# Side-chain requirements of a minibinder against the molybdopterin synthase sulfur carrier subunit

The binder covers a mixed surface on the bacterial molybdopterin synthase sulfur carrier subunit: a charged helix, a largely nonpolar patch of strands and loops, and the C-terminal tail. It is a 93-residue minibinder that meets this surface with its second and third helices.

Target sequence: MNIQVLYFAKLREKLGVSAETLDLPDGAAMVAMLLDVLRARGGVWTEALAAGGSFRVAVNQELAEMTMPLEDGDEVAIFPPVTGG

Starting binder sequence: SILYYLNLGLSLKVIMQIMNFARNNLADYLKDTNKKASDFTQEDWDLLMEDGRFYARVYVKQAGGDEKQIQVGIQLYKEELEKNIEAYKEAEQ

Modelled complex:
């Protein structure tokens, strides 16, 4: 399945990319699996996207949990959490 | 003012979330790029505005807001971003 991945704010700056298309294996893909694929790249990807790390995920512009299923053509955004308020 | 945005239909929670993001995102941007606000170009503005448009859309929608309220949230972000940039420029003197 094809996933559009977007990176905002300090995640864009840390990772050095604002957008990409990712091809995931067919089947029961979910947000957690997408994150594992990205972390497997190593380096800054493993560090910036560490489990329990300082980021949030949205699927099709709605905040998502790690178990949210993904479908072909979904847009997944990764961005820093709300702080302070 | 906060009252202005309340009257346009944003909740206090959403207003505070957007204002906090506008402040924190700019601070992080200055730190990560090692730029001064006085040296910002259109590209810097466009990136910071792109972040705010995305953020406002996600959090206004989560609060049950419609497209009109999303545009109000974007206006709030832009206003706060402009204010915060001017404050940094003044401190850089």
């Amino acid at each position: 399945m094809n996933i559009q991945v977007l990176y905002f704010a300090k995640l864009r700056e840390k990772l050095g990319v604002s957008a990409e298309t990712l091809d995931l294996p067919d089947g029961a893909a979910m947000v957690a699996m997408l994150l594992d694929v990205l972390r497997a790249r190593g380096g800054v990807w493993t560090e910036a996207l560490a489990a329990g790390g300082s980021f949030r995920v949205a699927v099709n512009q709605e905040l998502a949990e790690m178990t949210m299923p993904l479908e072909d053509g979904d847009e997944v955004a990764i961005f820093p959490p709300v702080t302070g308020g | 003012s906060i009252l202005y945005y309340l009257n346009l239909g944003l909740s206090l929670k959403v207003i505070m979330q957007i204002m906090n993001f506008a402040r924190n995102n700019l601070a992080d941007y200055l730190k990560d790029t090692n730029k001064k606000a006085s040296d910002f170009t259109q590209e810097d503005w466009d990136l910071l505005m792109e972040d705010g448009r995305f953020y406002a859309r996600v959090y206004v929608k989560q609060a049950g807001g419609d497209e009109k309220q999303i545009q109000v949230g974007i206006q709030l972000y832009k206003e706060e971003l402009e204010k915060n940039i001017e404050a940094y420029k003044e401190a850089e003197q």

All structures and binding effects are model predictions, and experiments might show otherwise. Each trial makes one or more swaps in the template, the best binder so far.

## 1. D51T + Q62F

With D51T + Q62F, the binder is expected to bind far less tightly. In the template, Asp51 hydrogen-bonds to the backbone of target Ala9 and forms a salt bridge with target Arg12, while binder Gln62 rests on target Leu63. The variant cannot be placed reliably, and this trial does not separate the two swaps.

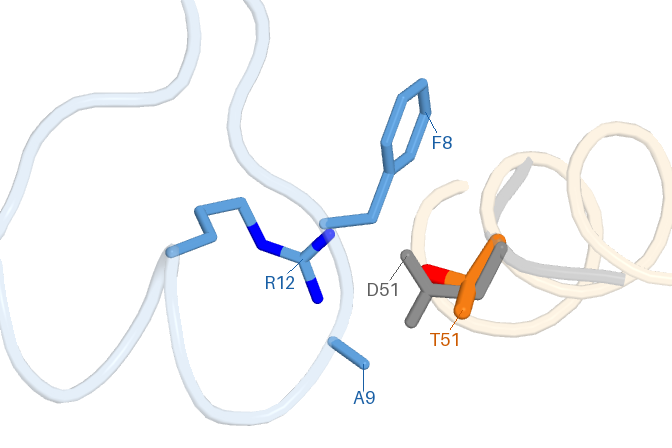
D51T overlaid on the template's pose near target Phe8, Ala9 and Arg12, with the old side chain gray, the new one orange and target residues blue. Dashes in these pictures mark polar contacts in a single prediction; the description keeps to bonds found in a majority of the models.

## 2. N34G

N34G leaves predicted target engagement comparable to the template's. Neither residue at this loop position contacts the target steadily. Binder Asp28 loses its salt bridge to target Lys10 at no evident cost, and the template is unchanged.

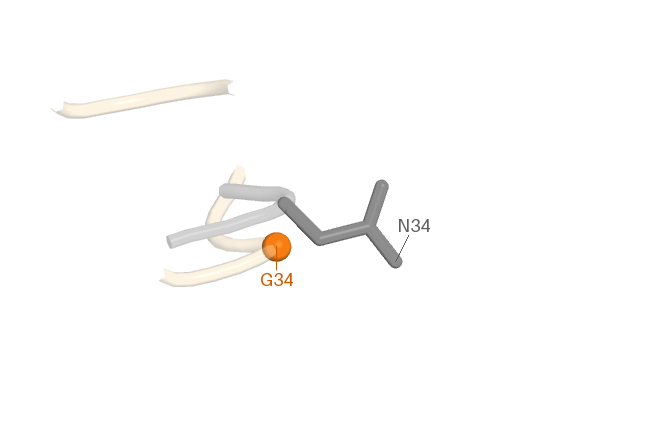
N34G, with no target residue near enough to draw.

## 3. R57L + Y59R

Introducing R57L + Y59R sharply lowers predicted affinity. Binder Arg57 originally lies against target Gln61, and binder Tyr59 against target Leu63, Phe79 and Val82. No dependable pose emerges for the variant. A charge on that nonpolar patch may be costly, although either swap could be responsible.

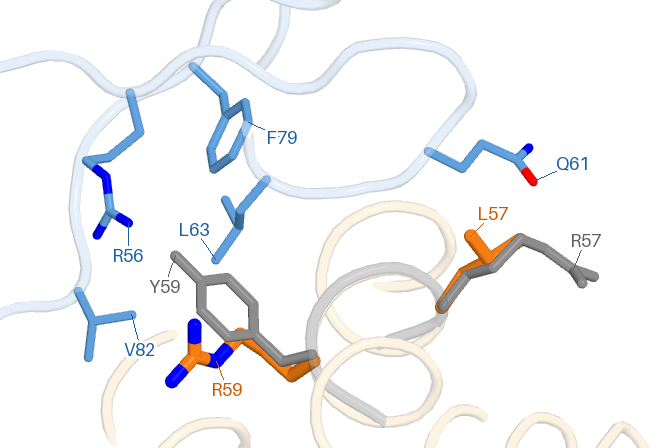
R57L + Y59R overlaid on the template's pose, with target Gln61, Leu63, Phe79 and Val82.

## 4. D51L

Engineered into the template, D51L greatly loosens modelled binding, and the binder has no well-defined placement. Leucine resembles aspartate in shape but can neither accept a hydrogen bond from the backbone of target Ala9 nor pair with target Arg12. This single swap suggests that those polar contacts anchor the third helix.

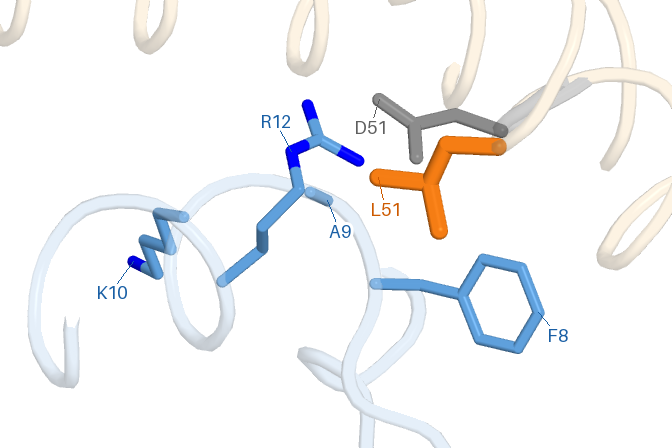
D51L overlaid on the template's pose, with target Phe8, Ala9, Lys10 and Arg12.

## 5. N20L

With N20L, the binder is expected to bind more tightly. Binder Asn20 only grazes Thr83 and Gly85 of the target's tail, whereas leucine settles against target Val82 and Gly84. Added nonpolar contact plausibly helps in this sequence context, and N20L enters the template.

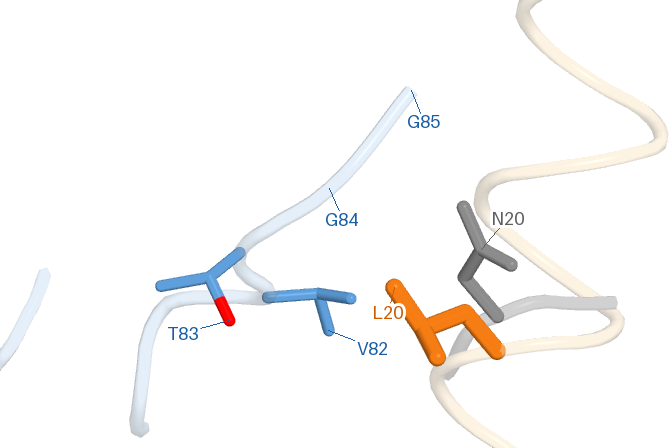
N20L beside target Val82, Thr83, Gly84 and Gly85.

## 6. D32L

The predicted effect of D32L on target engagement is a large improvement. Binder Asp32 scarcely reaches target Lys10 and Glu13, while leucine packs against both and against target Lys14. These charged side chains have hydrocarbon stems, which leucine probably covers. Binder Asn25 also gains contact with target Ala9, and binder Tyr55 with target Phe79. D32L is carried forward.

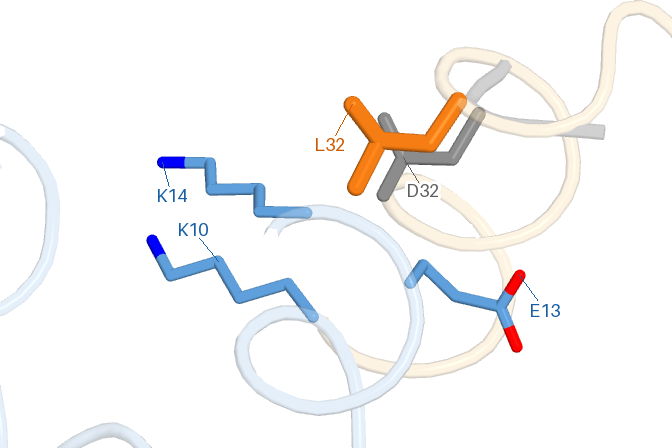
D32L beside target Lys10, Glu13 and Lys14.

## 7. F21V

Introducing F21V lowers computed affinity. Binder Phe21 reaches target Ala9, whereas the shorter valine meets target Val82 instead. Nearby contacts rearrange, with binder Tyr59 leaving target Leu63, so the ring may help to seat both helices.

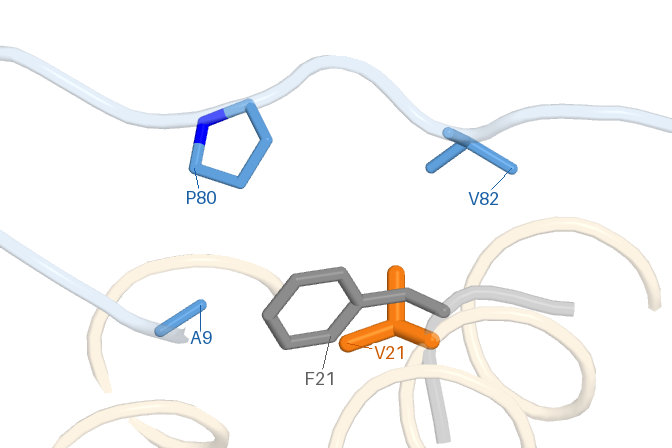
F21V with target Ala9, Pro80 and Val82.

## 8. Y55V

Built into the template, Y55V preserves predicted binding. Binder Tyr55 touches target Phe79 and Val82. Valine keeps only the former, while binder Tyr59 shifts from target Phe79 to Val82. The ring at position 55 appears dispensable, but the template stays as it is.

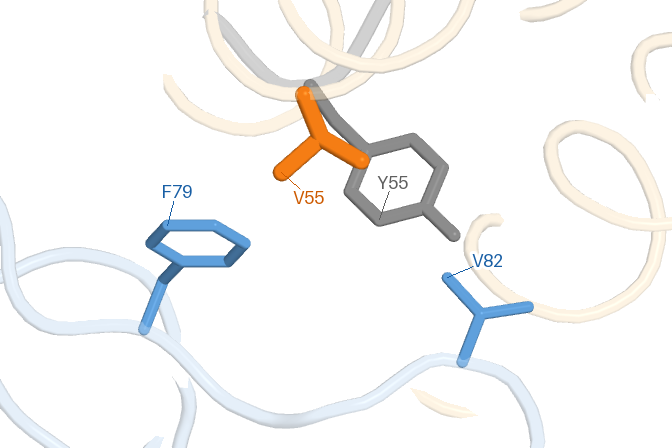
Y55V with target Phe79 and Val82.

## 9. V14A + N24K

With V14A + N24K, much weaker binding is expected. Binder Asn24 lightly brushes the target's tail, whereas lysine brings a positive charge near target Lys10. Binder position 14 has no steady target contact before or after. Repulsion is a plausible cause, though alanine could also disturb the binder's own packing.

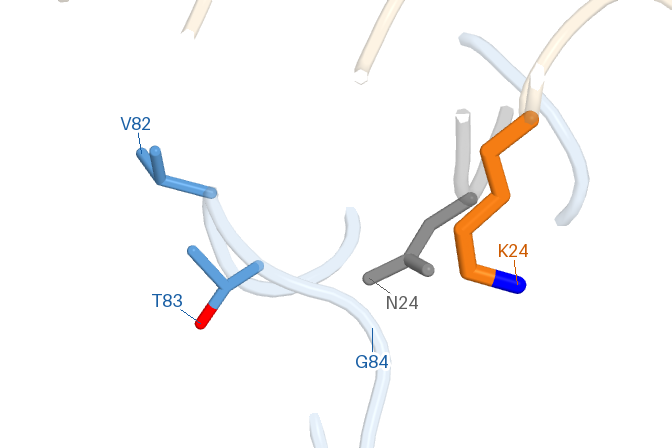
N24K with target Val82, Thr83 and Gly84.

## 10. N25K

N25K strongly reduces predicted target engagement. Binder Asn25 sits against target Ala9, and the variant yields no trustworthy pose. Lysine may be too long for this site or be repelled by target Lys10 and Arg12.

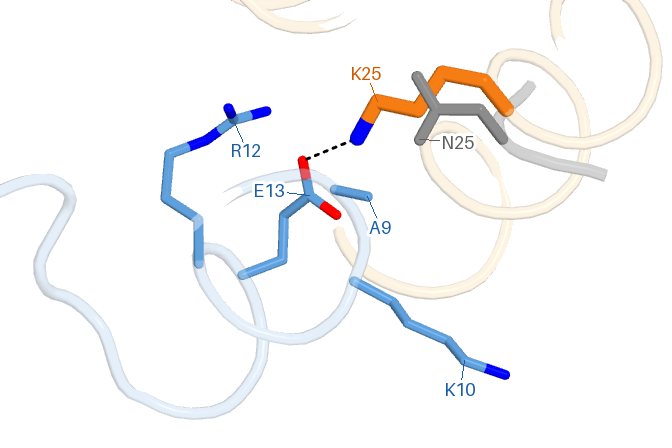
N25K overlaid on the template's pose, with target Ala9, Lys10, Arg12 and Glu13.

## 11. Q17E + L20E

Introducing Q17E + L20E keeps computed affinity about level. Binder Glu20 retains leucine's contact with target Val82, and binder Glu17 packs on the same residue, which glutamine hardly touches. Binder Tyr55 loses target Phe79. The glutamate stems may stand in for nonpolar side chains here, but neither swap is retained.

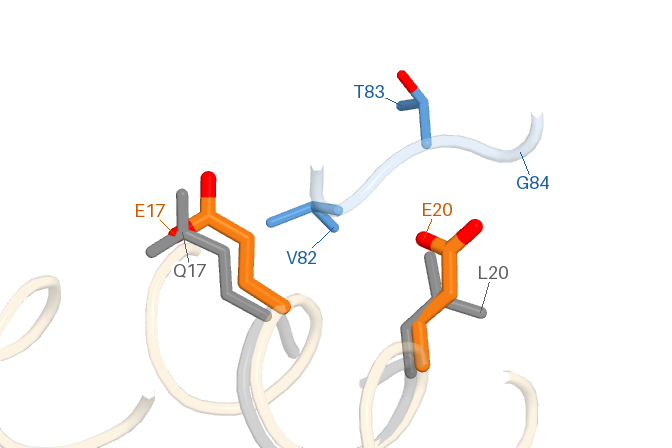
Q17E + L20E with target Val82, Thr83 and Gly84.

## 12. E50V

Engineered into the template, E50V loosens modelled binding. Valine packs against target Phe8, which binder Glu50 only skims, and binder Lys61 gains a salt bridge to target Glu62. These added contacts do not explain the decline.

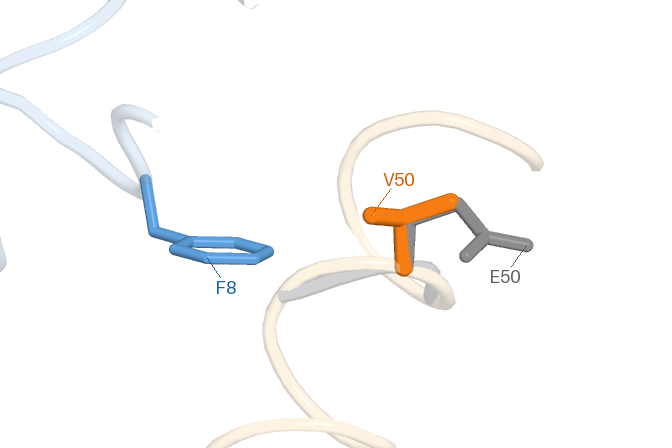
E50V beside target Phe8.

## 13. F54H + R57E

With F54H + R57E, the binder is expected to bind far less tightly. Binder Phe54 spans Phe8, Ala77 and Phe79 on the target's strands, and binder Arg57 meets target Gln61. The variant has no reliable placement. The smaller, more polar histidine probably suits that patch poorly, but the charge reversal at position 57 may matter as much.

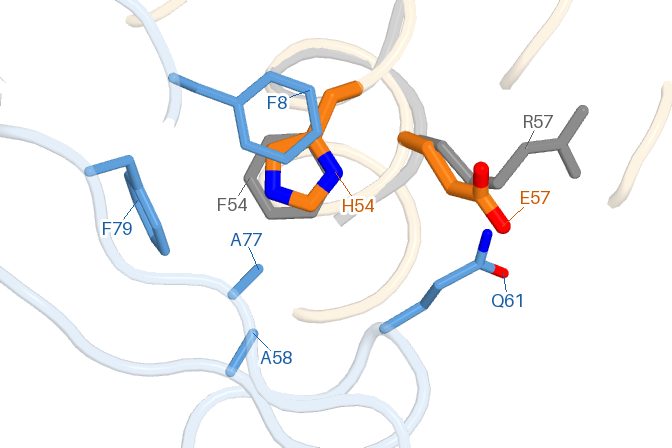
F54H + R57E overlaid on the template's pose, with target Phe8, Gln61, Ala77 and Phe79.

## 14. L20N + Y55V

L20N + Y55V improves predicted target engagement. Binder Asn20 trades leucine's packing on target Val82 for a hydrogen bond to the backbone of target Thr83. Binder Val55 keeps target Val82 but gives up Phe79. Binder Lys13, Gln17 and Tyr59 gain contacts with target Gly85, Gly84 and Val82, respectively.

Y55V alone is neutral in trial 8, and leucine outperforms asparagine in trial 5, so the preference at position 20 seems to depend on context. Perhaps the smaller Val55 lets the tail settle where asparagine can bond to it. Both swaps enter the template.

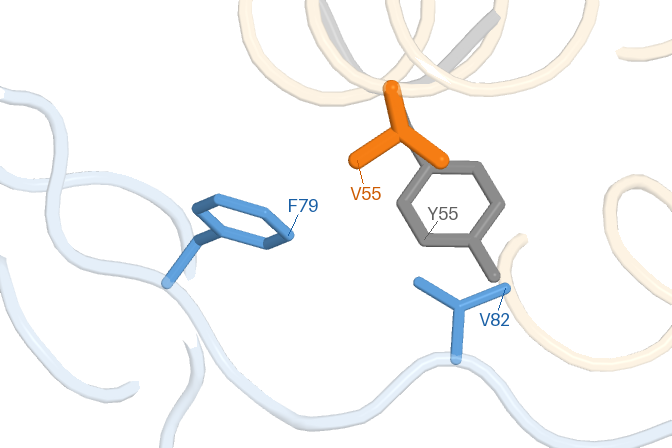
Y55V beside target Phe79 and Val82.

## 15. L47R + D51E

Introducing L47R + D51E greatly lowers predicted affinity. Like the leucine it replaces, binder Arg47 lies against target Arg12, but it brings like charges together, despite also pairing with target Glu13. Binder Glu51 keeps the backbone hydrogen bond to target Ala9 yet lacks aspartate's salt bridge to target Arg12. Either swap may therefore worsen that arginine's surroundings.

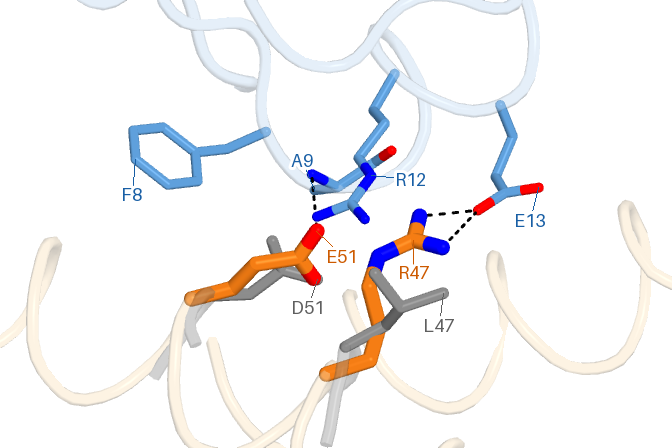
L47R + D51E with target Phe8, Ala9, Arg12 and Glu13.

## 16. K13Y + N25I

Placed in the template, K13Y + N25I loosens computed binding. Tyrosine loses binder Lys13's contact with target Gly85, and binder Gln17 releases target Gly84. Isoleucine presses on target Ala9, which binder Asn25 now barely reaches, while binder Phe21 loses that contact. A weaker hold on the tail or crowding near the alanine could be responsible.

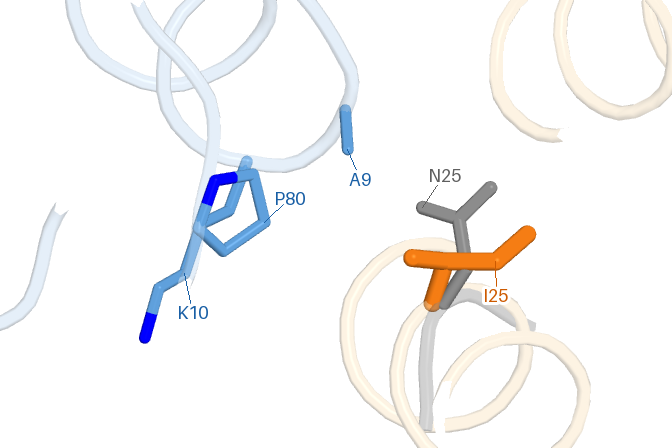
N25I with target Ala9, Lys10 and Pro80.

## 17. L47Y + D51Y

With L47Y + D51Y, far weaker binding is expected, and no credible pose is found. Bulky rings replace binder Leu47, which leans on target Arg12, and binder Asp51, which pairs with it. The result fits the other losses of Asp51, although Tyr47 may contribute.

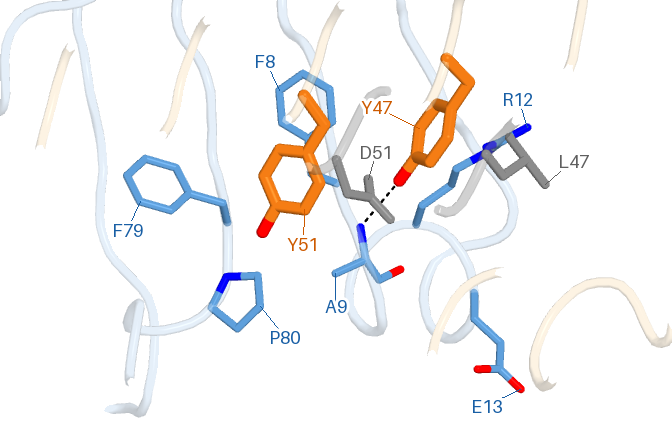
L47Y + D51Y overlaid on the template's pose, with target Phe8, Ala9, Arg12 and Glu13.

## 18. Y29F

Y29F leaves predicted target engagement about the same. Both rings rest on target Glu13, suggesting that the hydroxyl adds little. The template keeps Tyr29.

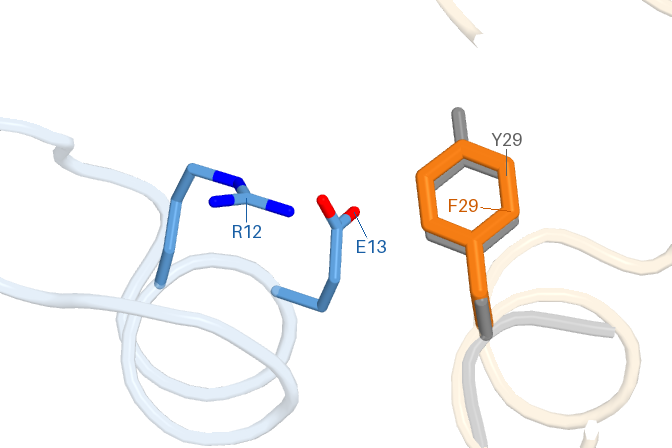
Y29F with target Arg12 and Glu13.

## The resulting design and the target's preferences

The best design is that of trial 14, which is predicted to bind far more tightly than the start. Because position 20 returns to asparagine, it differs from the start only by D32L + Y55V.

Final binder sequence: SILYYLNLGLSLKVIMQIMNFARNNLADYLKLTNKKASDFTQEDWDLLMEDGRFVARVYVKQAGGDEKQIQVGIQLYKEELEKNIEAYKEAEQ

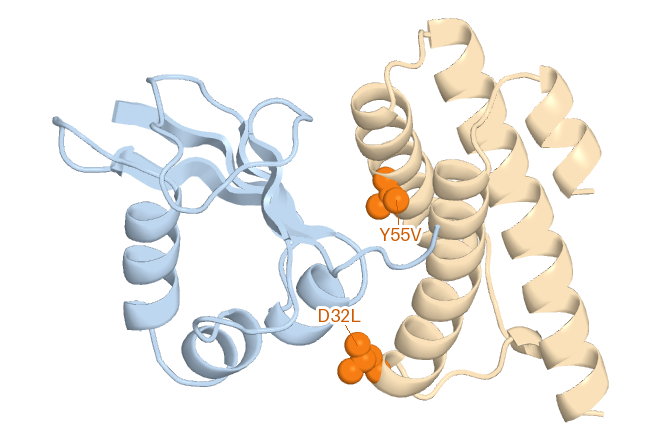
The final complex, with the target pale blue, the binder pale orange and the side chains that differ from the start as orange spheres.

On the binder's third helix, the predictions favor aspartate at position 51, bonded to the backbone of target Ala9 and paired with target Arg12, with an uncharged Leu47 alongside. Every variant that replaces this aspartate fares far worse. They also favor nonpolar cover for the central patch: binder Phe54 on target Phe8, Ala77 and Phe79, and binder Val55, Val58 and Tyr59 across target Leu63 and Val82. The evidence for positions 47, 54 and 59 comes only from paired swaps, and position 58 is untested.

On the second helix, the predictions favor leucine at position 32 against the stems of target Lys10, Glu13 and Lys14, and phenylalanine at 21 between target Ala9 and Val82. Position 20, facing the tail, accepts several chemistries, with asparagine preferred to leucine when Val55 is present. The predictions argue against positive charge near target Lys10 and Arg12, most directly at binder position 25 and more tentatively at 24 and 47. Valine in place of binder Glu50 is also disfavored, as, probably, are more polar or charged replacements for the aromatic residues on the central patch.